# Fitting a nanobody to a sigma factor's helices

How does a binder grip greasy side chains that lie among charged ones? Covering hydrocarbon is generally favorable, but stripping water from a charge is costly unless a partner takes its place. That is the problem at this mostly helical site on an ECF-subfamily RNA polymerase sigma-70 factor from Cytophagales.

The target sequence: MKSDFQGFLDNNHRIIAKVCRIYTDSTEDFNDYYQECIVQLWRSFDTFRGASKLSTWTYRVCLNVCLSQLRSKKRTIPTENREIPDIIDEDSALQEERVQELYKAIKLLRESDRAIILLYLEEKSYKEMAEILGITVTNVGAKVNRVKAQLKKIIDERFGH

The starting nanobody: QVQLQESGGGLVQPGGSLRLSCAASGFTLGFSSMNWVRQAPGEGREWVSSILVVFDLEYYADSVKGRFTIARDNVKNTLYLLMDSLKSDDTAVYYCARSRSLRPRILEYYDSWGQGTQVTVSS

A model of the two together, with the target as the first chain:
Amino acid sequence: MKSDFQGFLDNNHRIIAKVCRIYTDSTEDFNDYYQECIVQLWRSFDTFRGASKLSTWTYRVCLNVCLSQLRSKKRTIPTENREIPDIIDEDSALQEERVQELYKAIKLLRESDRAIILLYLEEKSYKEMAEILGITVTNVGAKVNRVKAQLKKIIDERFGH
Amino acid sequence: QVQLQESGGGLVQPGGSLRLSCAASGFTLGFSSMNWVRQAPGEGREWVSSILVVFDLEYYADSVKGRFTIARDNVKNTLYLLMDSLKSDDTAVYYCARSRSLRPRILEYYDSWGQGTQVTVSS
């Protein structure tokens, strides 16, 4: 059990980090959310096996953890000075100015809408997104269109002139 | 090394259509902000259209909205500009460019440019 879970973690830590990054603004919060994701994944690891696709389960658990943590934690001050967590630095595409701007724009979306855009960026099919989010494929399509329109407006207004 | 090569320009009658292509090498279009810019004789550069490729978010100058379509083919790593209902005012050298920023209209951030392709609309 524990060696199987460590192998899972070694292969899937980037999914966990990506989800935690879009819901946190500090290294402290990222580490807290990341560790809670690991705890919840560990707790359900044996029950999960054979029940669904590994990536679907991983995203579902991590998204539920991050949204739950965000709802229970009051945010009093936005912190523009906090550093982006280093775990993502292993992906060189995430260091580019365009990618940093993209994450800033995503964080201006409502928390529930960030999950849609993350899964779209991870190239999940609408069927996979529906399974992860627990909604219909039709609802995913409608949400993707609405959130992309919101993102277009954010990028034009905050980064364009 | 990043390279952009435009093609597909030419001479066309008013009301005609052209498809411009921009072949990209040295990077993938996926997370790129890709742009079309034109320069008419004796004038400055004018932003035409942009796409944030990963989301298929398209932006157009008012002068071309409804007539021009920006598109891409990620497999061929190629950007397109589909130009319909061409007017004499569309006569220009057309450049494709990549931006280091998501900002669609700020040419100062464009870090890679092609050599351009001439479009001439006779009136």
């Amino acid at each position: 059990m524990k060696s199987d879970f460590q192998g899972f973690l070694d292969n899937n830590h980037r999914i966990i980090a990506k989800v935690c990054r879009i819901y946190t603004d500090s290294t402290e919060d990222f580490n807290d959310y990341y560790q809670e994701c690991i705890v919840q994944l560990w707790r359900s690891f044996d029950t999960f096996r054979g029940a669904s696709k590994l990536s679907t389960w991983t995203y579902r658990v991590c998204l539920n953890v991050c949204l739950s943590q965000l709802r229970s934690k009051k945010r009093t001050i936005p912190t523009e000075n906090r550093e982006i967590p280093d775990i993502i630095d292993e992906d060189s595409a995430l260091q580019e100015e365009r990618v940093q701007e993209l994450y800033k724009a995503i964080k201006l979306l409502r928390e529930s809408d960030r999950a849609i855009i993350l899964l779209y960026l991870e190239e999940k099919s609408y069927k996979e997104m529906a399974e992860i989010l627990g909604i219909t494929v039709t609802n995913v399509g409608a949400k993707v269109n609405r959130v992309k329109a919101q993102l277009k407006k954010i990028i034009d207004e905050r980064f364009g002139h | 090394q990043v390279q952009l090569q435009e093609s597909g320009g030419g001479l066309v009658q008013p009301g005609g259509s052209l498809r411009l292509s921009c072949a990209a090498s040295g990077f993938t279009l996926g997370f790129s902000s890709m742009n079309w810019v034109r320069q008419a004789p004796g004038e400055g550069r004018e932003w035409v259209s942009s796409i944030l490729v990963v989301f298929d978010l398209e932006y157009y100058a008012d002068s071309v909205k409804g007539r021009f379509t920006i598109a891409r083919d990620n497999v061929k790593n190629t950007l397109y500009l589909l130009m319909d209902s061409l007017k004499s005012d569309d006569t220009a050298v057309y450049y494709c460019a990549r931006s280091r920023s998501l900002r669609p209209r700020i040419l100062e951030y464009y870090d890679s440019w092609g050599q351009g392709t001439q479009v001439t609309v006779s009136s």

The structures here are modeled, so read every effect on binding as a prediction rather than a measurement. Numbering runs sequentially along each chain, without an antibody scheme. Each round mutates the working design, the best one so far, in its binding loops, CDR1 to CDR3.

## Round 1: L57Q, R103Y and R105Y

The binder's Leu57, in CDR2, rests against target Lys148 and Lys152. In CDR3, Arg103 touches target Phe159 and hydrogen-bonds to its backbone, while Arg105 forms a salt bridge with target Asp156. What happens with a glutamine and two tyrosines?

The variant ranks far worse, and no reliable bound arrangement emerges. Losing a greasy contact and a charge pair could both matter, but the three mutations cannot be separated.

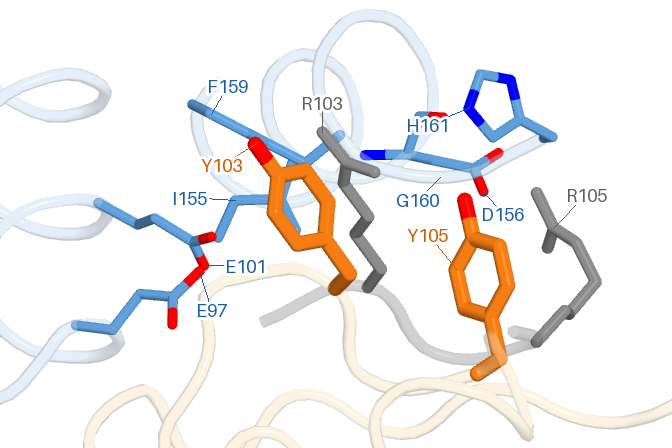
R103Y and R105Y overlaid on the earlier pose near target Asp156 and Phe159, with old side chains gray, new ones orange and target residues blue. Dashes in these pictures mark polar contacts in a single prediction; the text counts only contacts that most of the models share.

## Round 2: L57F

Binder Leu57 still lies against the two target lysines. How does phenylalanine fare there?

It ranks far better, and L57F enters the working design. The ring keeps both lysine contacts and reaches target Ile155, while nearby hydrogen bonds rearrange. Lysine has a long hydrocarbon stem beneath its charge, and a broad ring probably covers this nonpolar surface more fully.

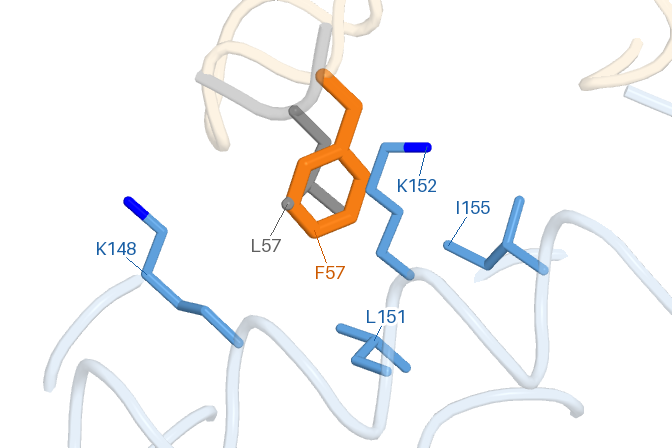
L57F beside target Lys148, Leu151, Lys152 and Ile155.

## Round 3: F57S

The binder's Phe57 now spans target Lys148, Lys152 and Ile155. What if it becomes serine?

The result ranks far worse, with no dependable placement on the target. A small polar side chain probably leaves that patch uncovered.

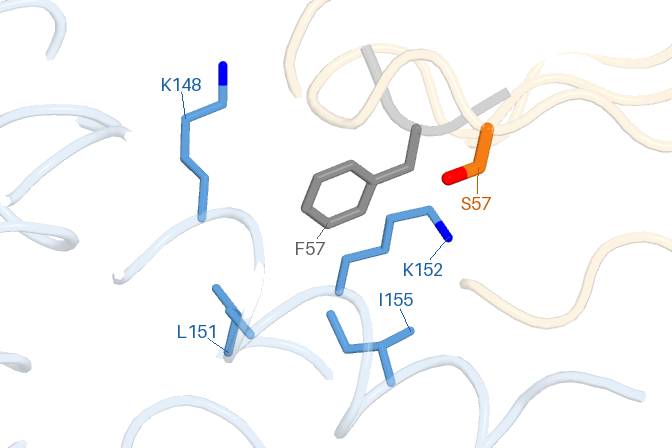
F57S with target Lys148, Lys152 and Ile155.

## Round 4: F57P

What does proline do in place of the same ring, against the same three target residues?

Proline also ranks far worse and leaves the binding geometry uncertain. It is nonpolar but short, and its constrained backbone may distort CDR2. Phe57 stays.

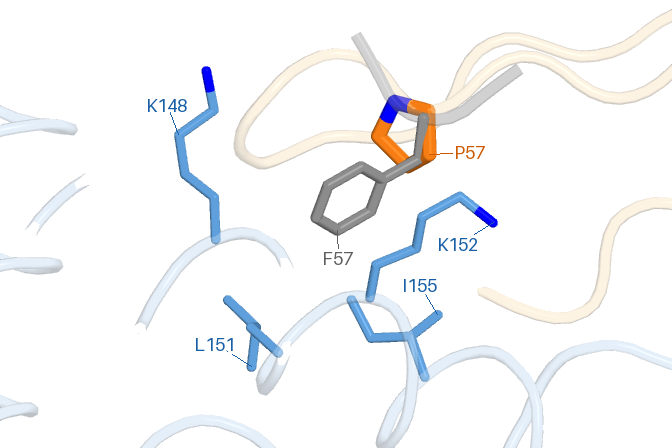
F57P with target Lys148, Lys152 and Ile155.

## Round 5: L102K

In CDR3, binder Leu102 touches target Glu101 and Phe159, and its backbone hydrogen-bonds to target Glu101 and His161. How does lysine fare beside that glutamate?

This design ranks far worse. Lys102 contacts only target Glu97, and binder Ser101 loses its hydrogen bond to target Glu101. The charge seems to unseat the loop, despite the acids nearby.

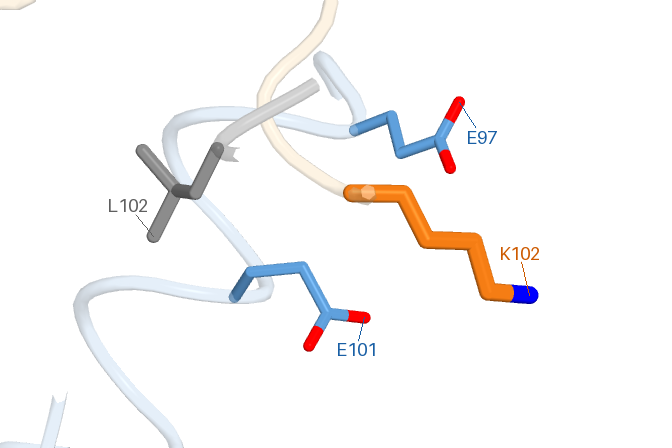
L102K near target Glu97 and Glu101, with the old binder overlaid on the new pose.

## Round 6: F55L

Binder Phe55, in CDR2, nestles among target Leu102, Ile117, Tyr120, Leu121, Lys148 and Leu151, with a backbone hydrogen bond to Lys148. What does leucine change?

The ranking is about the same, and the working design keeps Phe55. Leucine retains the hydrogen bond and touches target Ile117, Tyr120 and Leu121, apparently enough nonpolar contact in this setting.

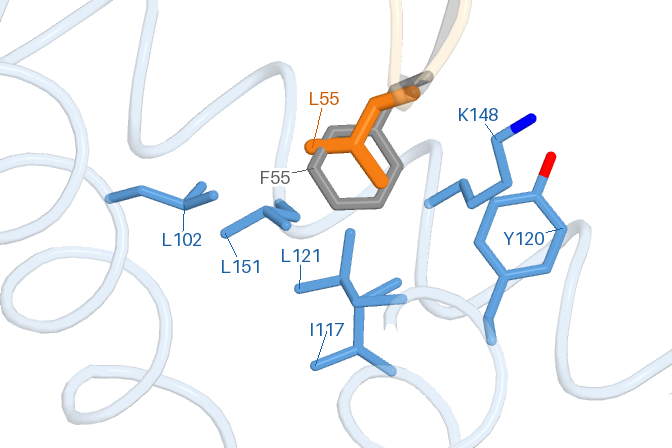
F55L among target Ile117, Tyr120, Leu121 and Leu151.

## Round 7: G30R, S32Y and E58T

The binder's Gly30 in CDR1 and Glu58 in CDR2 make no lasting contact, and its Ser32 only grazes target Arg98. What follows from arginine at 30, tyrosine at 32 and threonine at 58?

The trio ranks better and is carried forward. Arg30 forms a salt bridge with target Glu123 and hydrogen-bonds to the backbone of target Leu121. Tyr32 lies against target Arg98 and hydrogen-bonds to it, while Thr58 makes a backbone hydrogen bond to target Lys152. Engaging these polar neighbors probably helps, though this round cannot divide the credit.

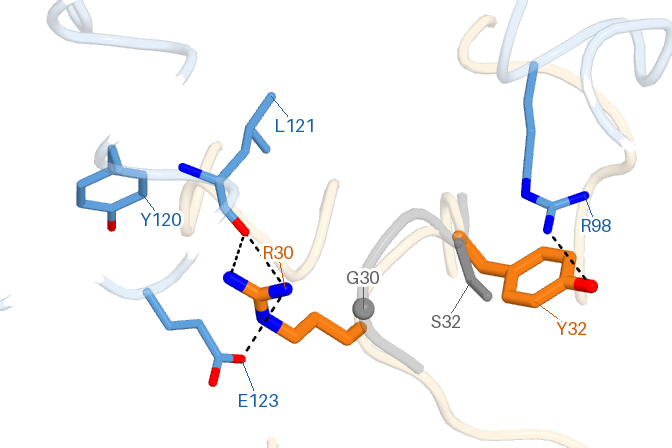
G30R and S32Y with target Arg98, Leu121 and Glu123.

## Round 8: F55R and F57D

Binder Phe55 occupies the cluster around target Tyr120, and binder Phe57 covers target Lys148, Leu151, Lys152 and Ile155. How do arginine and aspartate compare?

They rank far worse, and no convincing complex results. Aspartate could in principle pair with a lysine, but both charges probably face too much hydrocarbon.

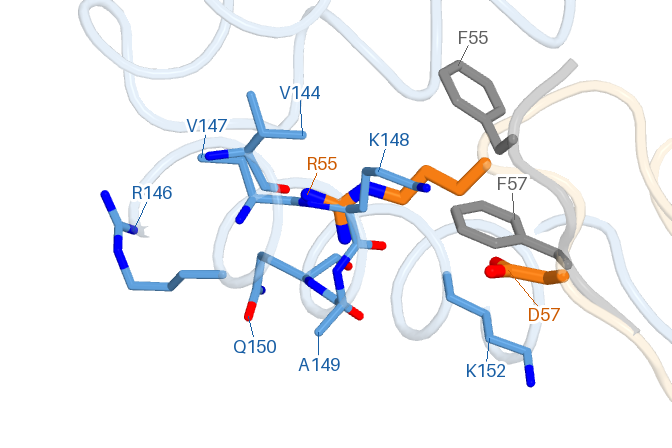
F55R and F57D overlaid on the earlier pose near target Val147, Lys148 and Lys152.

## Round 9: F55L

With the round 7 mutations in place, binder Phe55 touches target Leu102, Ile117, Tyr120, Leu121 and Leu151. What does leucine do in this background?

Here it ranks worse. It keeps the backbone hydrogen bond but misses target Leu102 and Ile117. Leucine may be a marginal fit, although it also shed contacts in round 6, so contacts alone do not explain the difference.

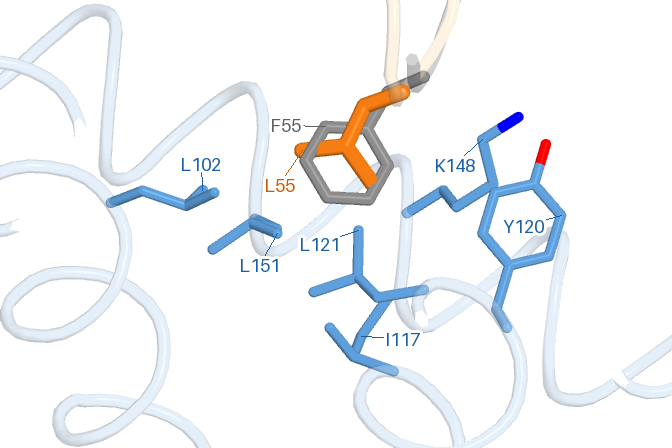
F55L among target Leu102, Ile117, Tyr120 and Leu121.

## Round 10: L102E and R105N

Binder Leu102 now sits against target Arg98, Glu101 and Leu102, while binder Arg105 touches target His161. What comes of glutamate and asparagine?

The pair ranks far worse. Glu102 gains a salt bridge with target Arg98 but approaches the like charge of target Glu101. Asn105 only brushes target Phe159, and CDR2 loses two backbone hydrogen bonds. Together with round 5, this suggests that binder position 102 suits neither charge, though R105N may contribute.

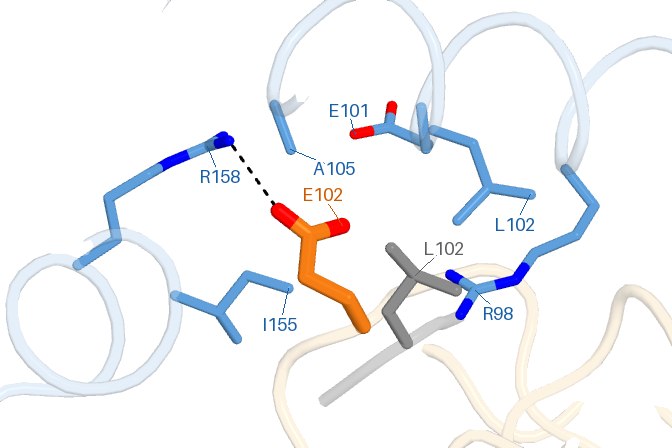
L102E near target Arg98, Glu101 and Ile155.

## Round 11: F31D and F57Y

Binder Phe31 meets target Arg98 through a backbone hydrogen bond, and binder Phe57 covers its patch around the lysines. How do aspartate and tyrosine perform?

The ranking hardly moves, and neither is kept. Asp31 preserves the backbone bond. Tyr57 touches target Lys148, Lys152 and Ile155 and hydrogen-bonds to both lysine backbones, while binder Tyr32 and Thr58 lose hydrogen bonds. With the ring preserved, gains and losses may cancel.

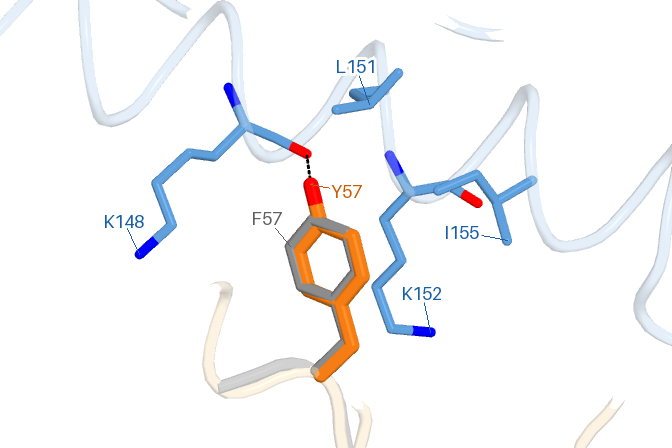
F57Y beside target Lys148, Lys152 and Ile155.

## Round 12: Y32L

The binder's Tyr32 both leans on target Arg98 and hydrogen-bonds to it. What happens with leucine?

Y32L ranks worse. Leucine still touches the arginine, but its side chain cannot hydrogen-bond. That suggests tyrosine's polar ring is useful, although contacts shift elsewhere too.

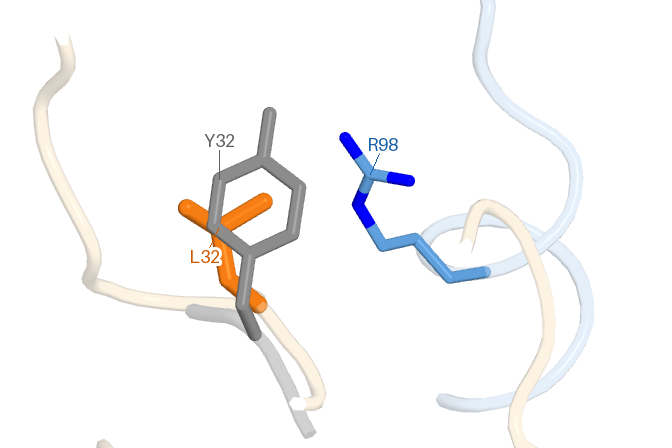
Y32L beside target Arg98.

## Round 13: Y32D, S101N and I106T

Binder Tyr32 holds target Arg98. In CDR3, Ser101 skims target Glu97, Arg98 and Glu101, and Ile106 touches target His161. Where do aspartate, asparagine and threonine leave the design?

It ranks about level, so the working design stands. Asp32 scarcely reaches target Arg98 and Thr106 has no stable contact, but Asn101 hydrogen-bonds to target Glu97. That bond may offset the losses, and Tyr32 is evidently replaceable in some combinations.

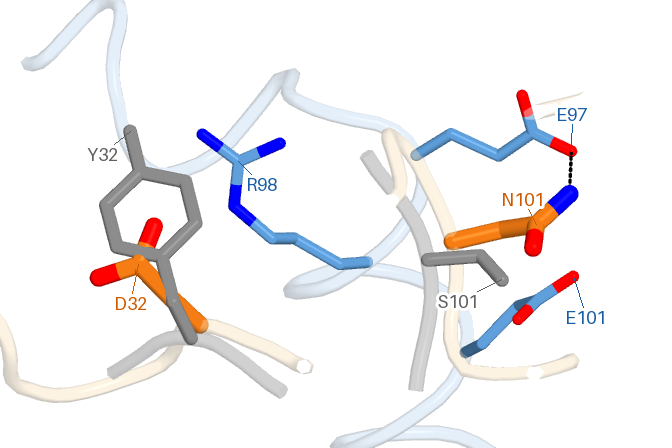
S101N and Y32D with target Glu97, Arg98 and Glu101.

## Round 14: S33V and P104Y

Binder Ser33, in CDR1, has no persistent target contact, and Pro104, in CDR3, lightly brushes target Gly160 and His161. What do valine and tyrosine bring?

The variant ranks better and becomes the working design. Tyr104 settles against target Gly160, and binder Leu102 trades contact with target Arg98 for Phe159. Glycine's exposed backbone may offer the ring a resting place. Val33 makes no steady contact, so any contribution from it is probably indirect.

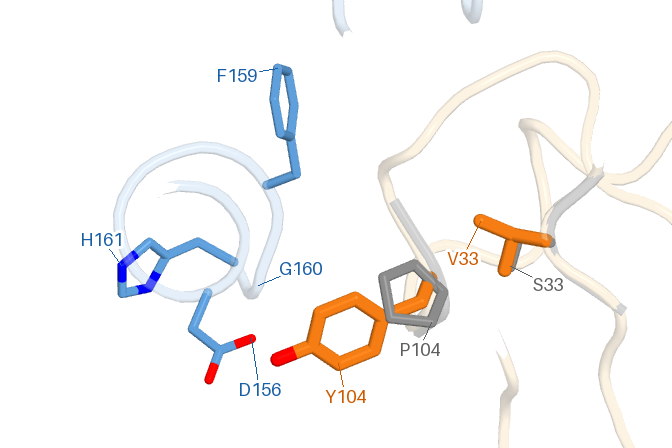
P104Y and S33V, shown with target Phe159, Gly160 and His161.

## Round 15: R30P, F55L and S101D

Binder Arg30 pairs with target Glu123, binder Phe55 fills the nonpolar cluster, and binder Ser101 hydrogen-bonds to target Glu101. What is the effect of proline, leucine and aspartate?

Together they rank worse and are dropped. Pro30 loses contact, Leu55 touches less of the cluster, and Asp101 puts a negative charge near target Glu101. Binder Tyr32 also lets go of target Arg98. Any of these could contribute.

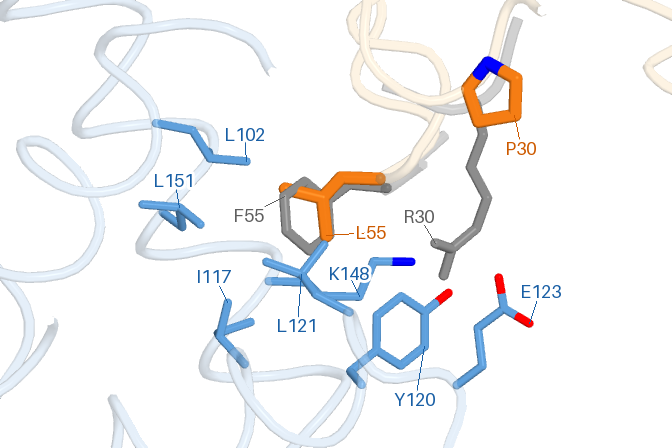
F55L and R30P with target Tyr120, Leu121 and Glu123.

## The resulting design

The best design comes from round 14 and carries G30R, S32Y, S33V, L57F, E58T and P104Y. It ranks far better than the start, and its interface is predicted with confidence.

Its sequence: QVQLQESGGGLVQPGGSLRLSCAASGFTLRFYVMNWVRQAPGEGREWVSSILVVFDFTYYADSVKGRFTIARDNVKNTLYLLMDSLKSDDTAVYYCARSRSLRYRILEYYDSWGQGTQVTVSS

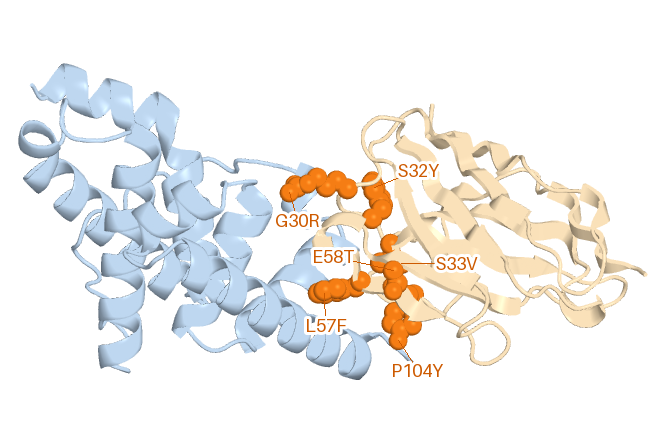
The final complex, with the target pale blue, the binder pale orange and side chains that differ from the start as orange spheres.

## What this target wants

The predictions favor a nonpolar core at binder positions 55, 57 and 102. Position 57 does best with an aromatic ring across the target's lysine stems and Ile155. At 55, phenylalanine is more dependable than leucine against target Ile117, Tyr120 and Leu121. At 102, leucine outranks the charged alternatives tried.

Around that core, they favor matched polar partners: binder Arg30 with target Glu123, and binder Tyr32 with target Arg98. Binder Tyr104 against target Gly160 also looks useful, though it and Arg30 were only tested alongside other mutations.

For predicted binding, avoid serine or proline at 57 and charges in the core, even where an opposite charge sits close by on the target.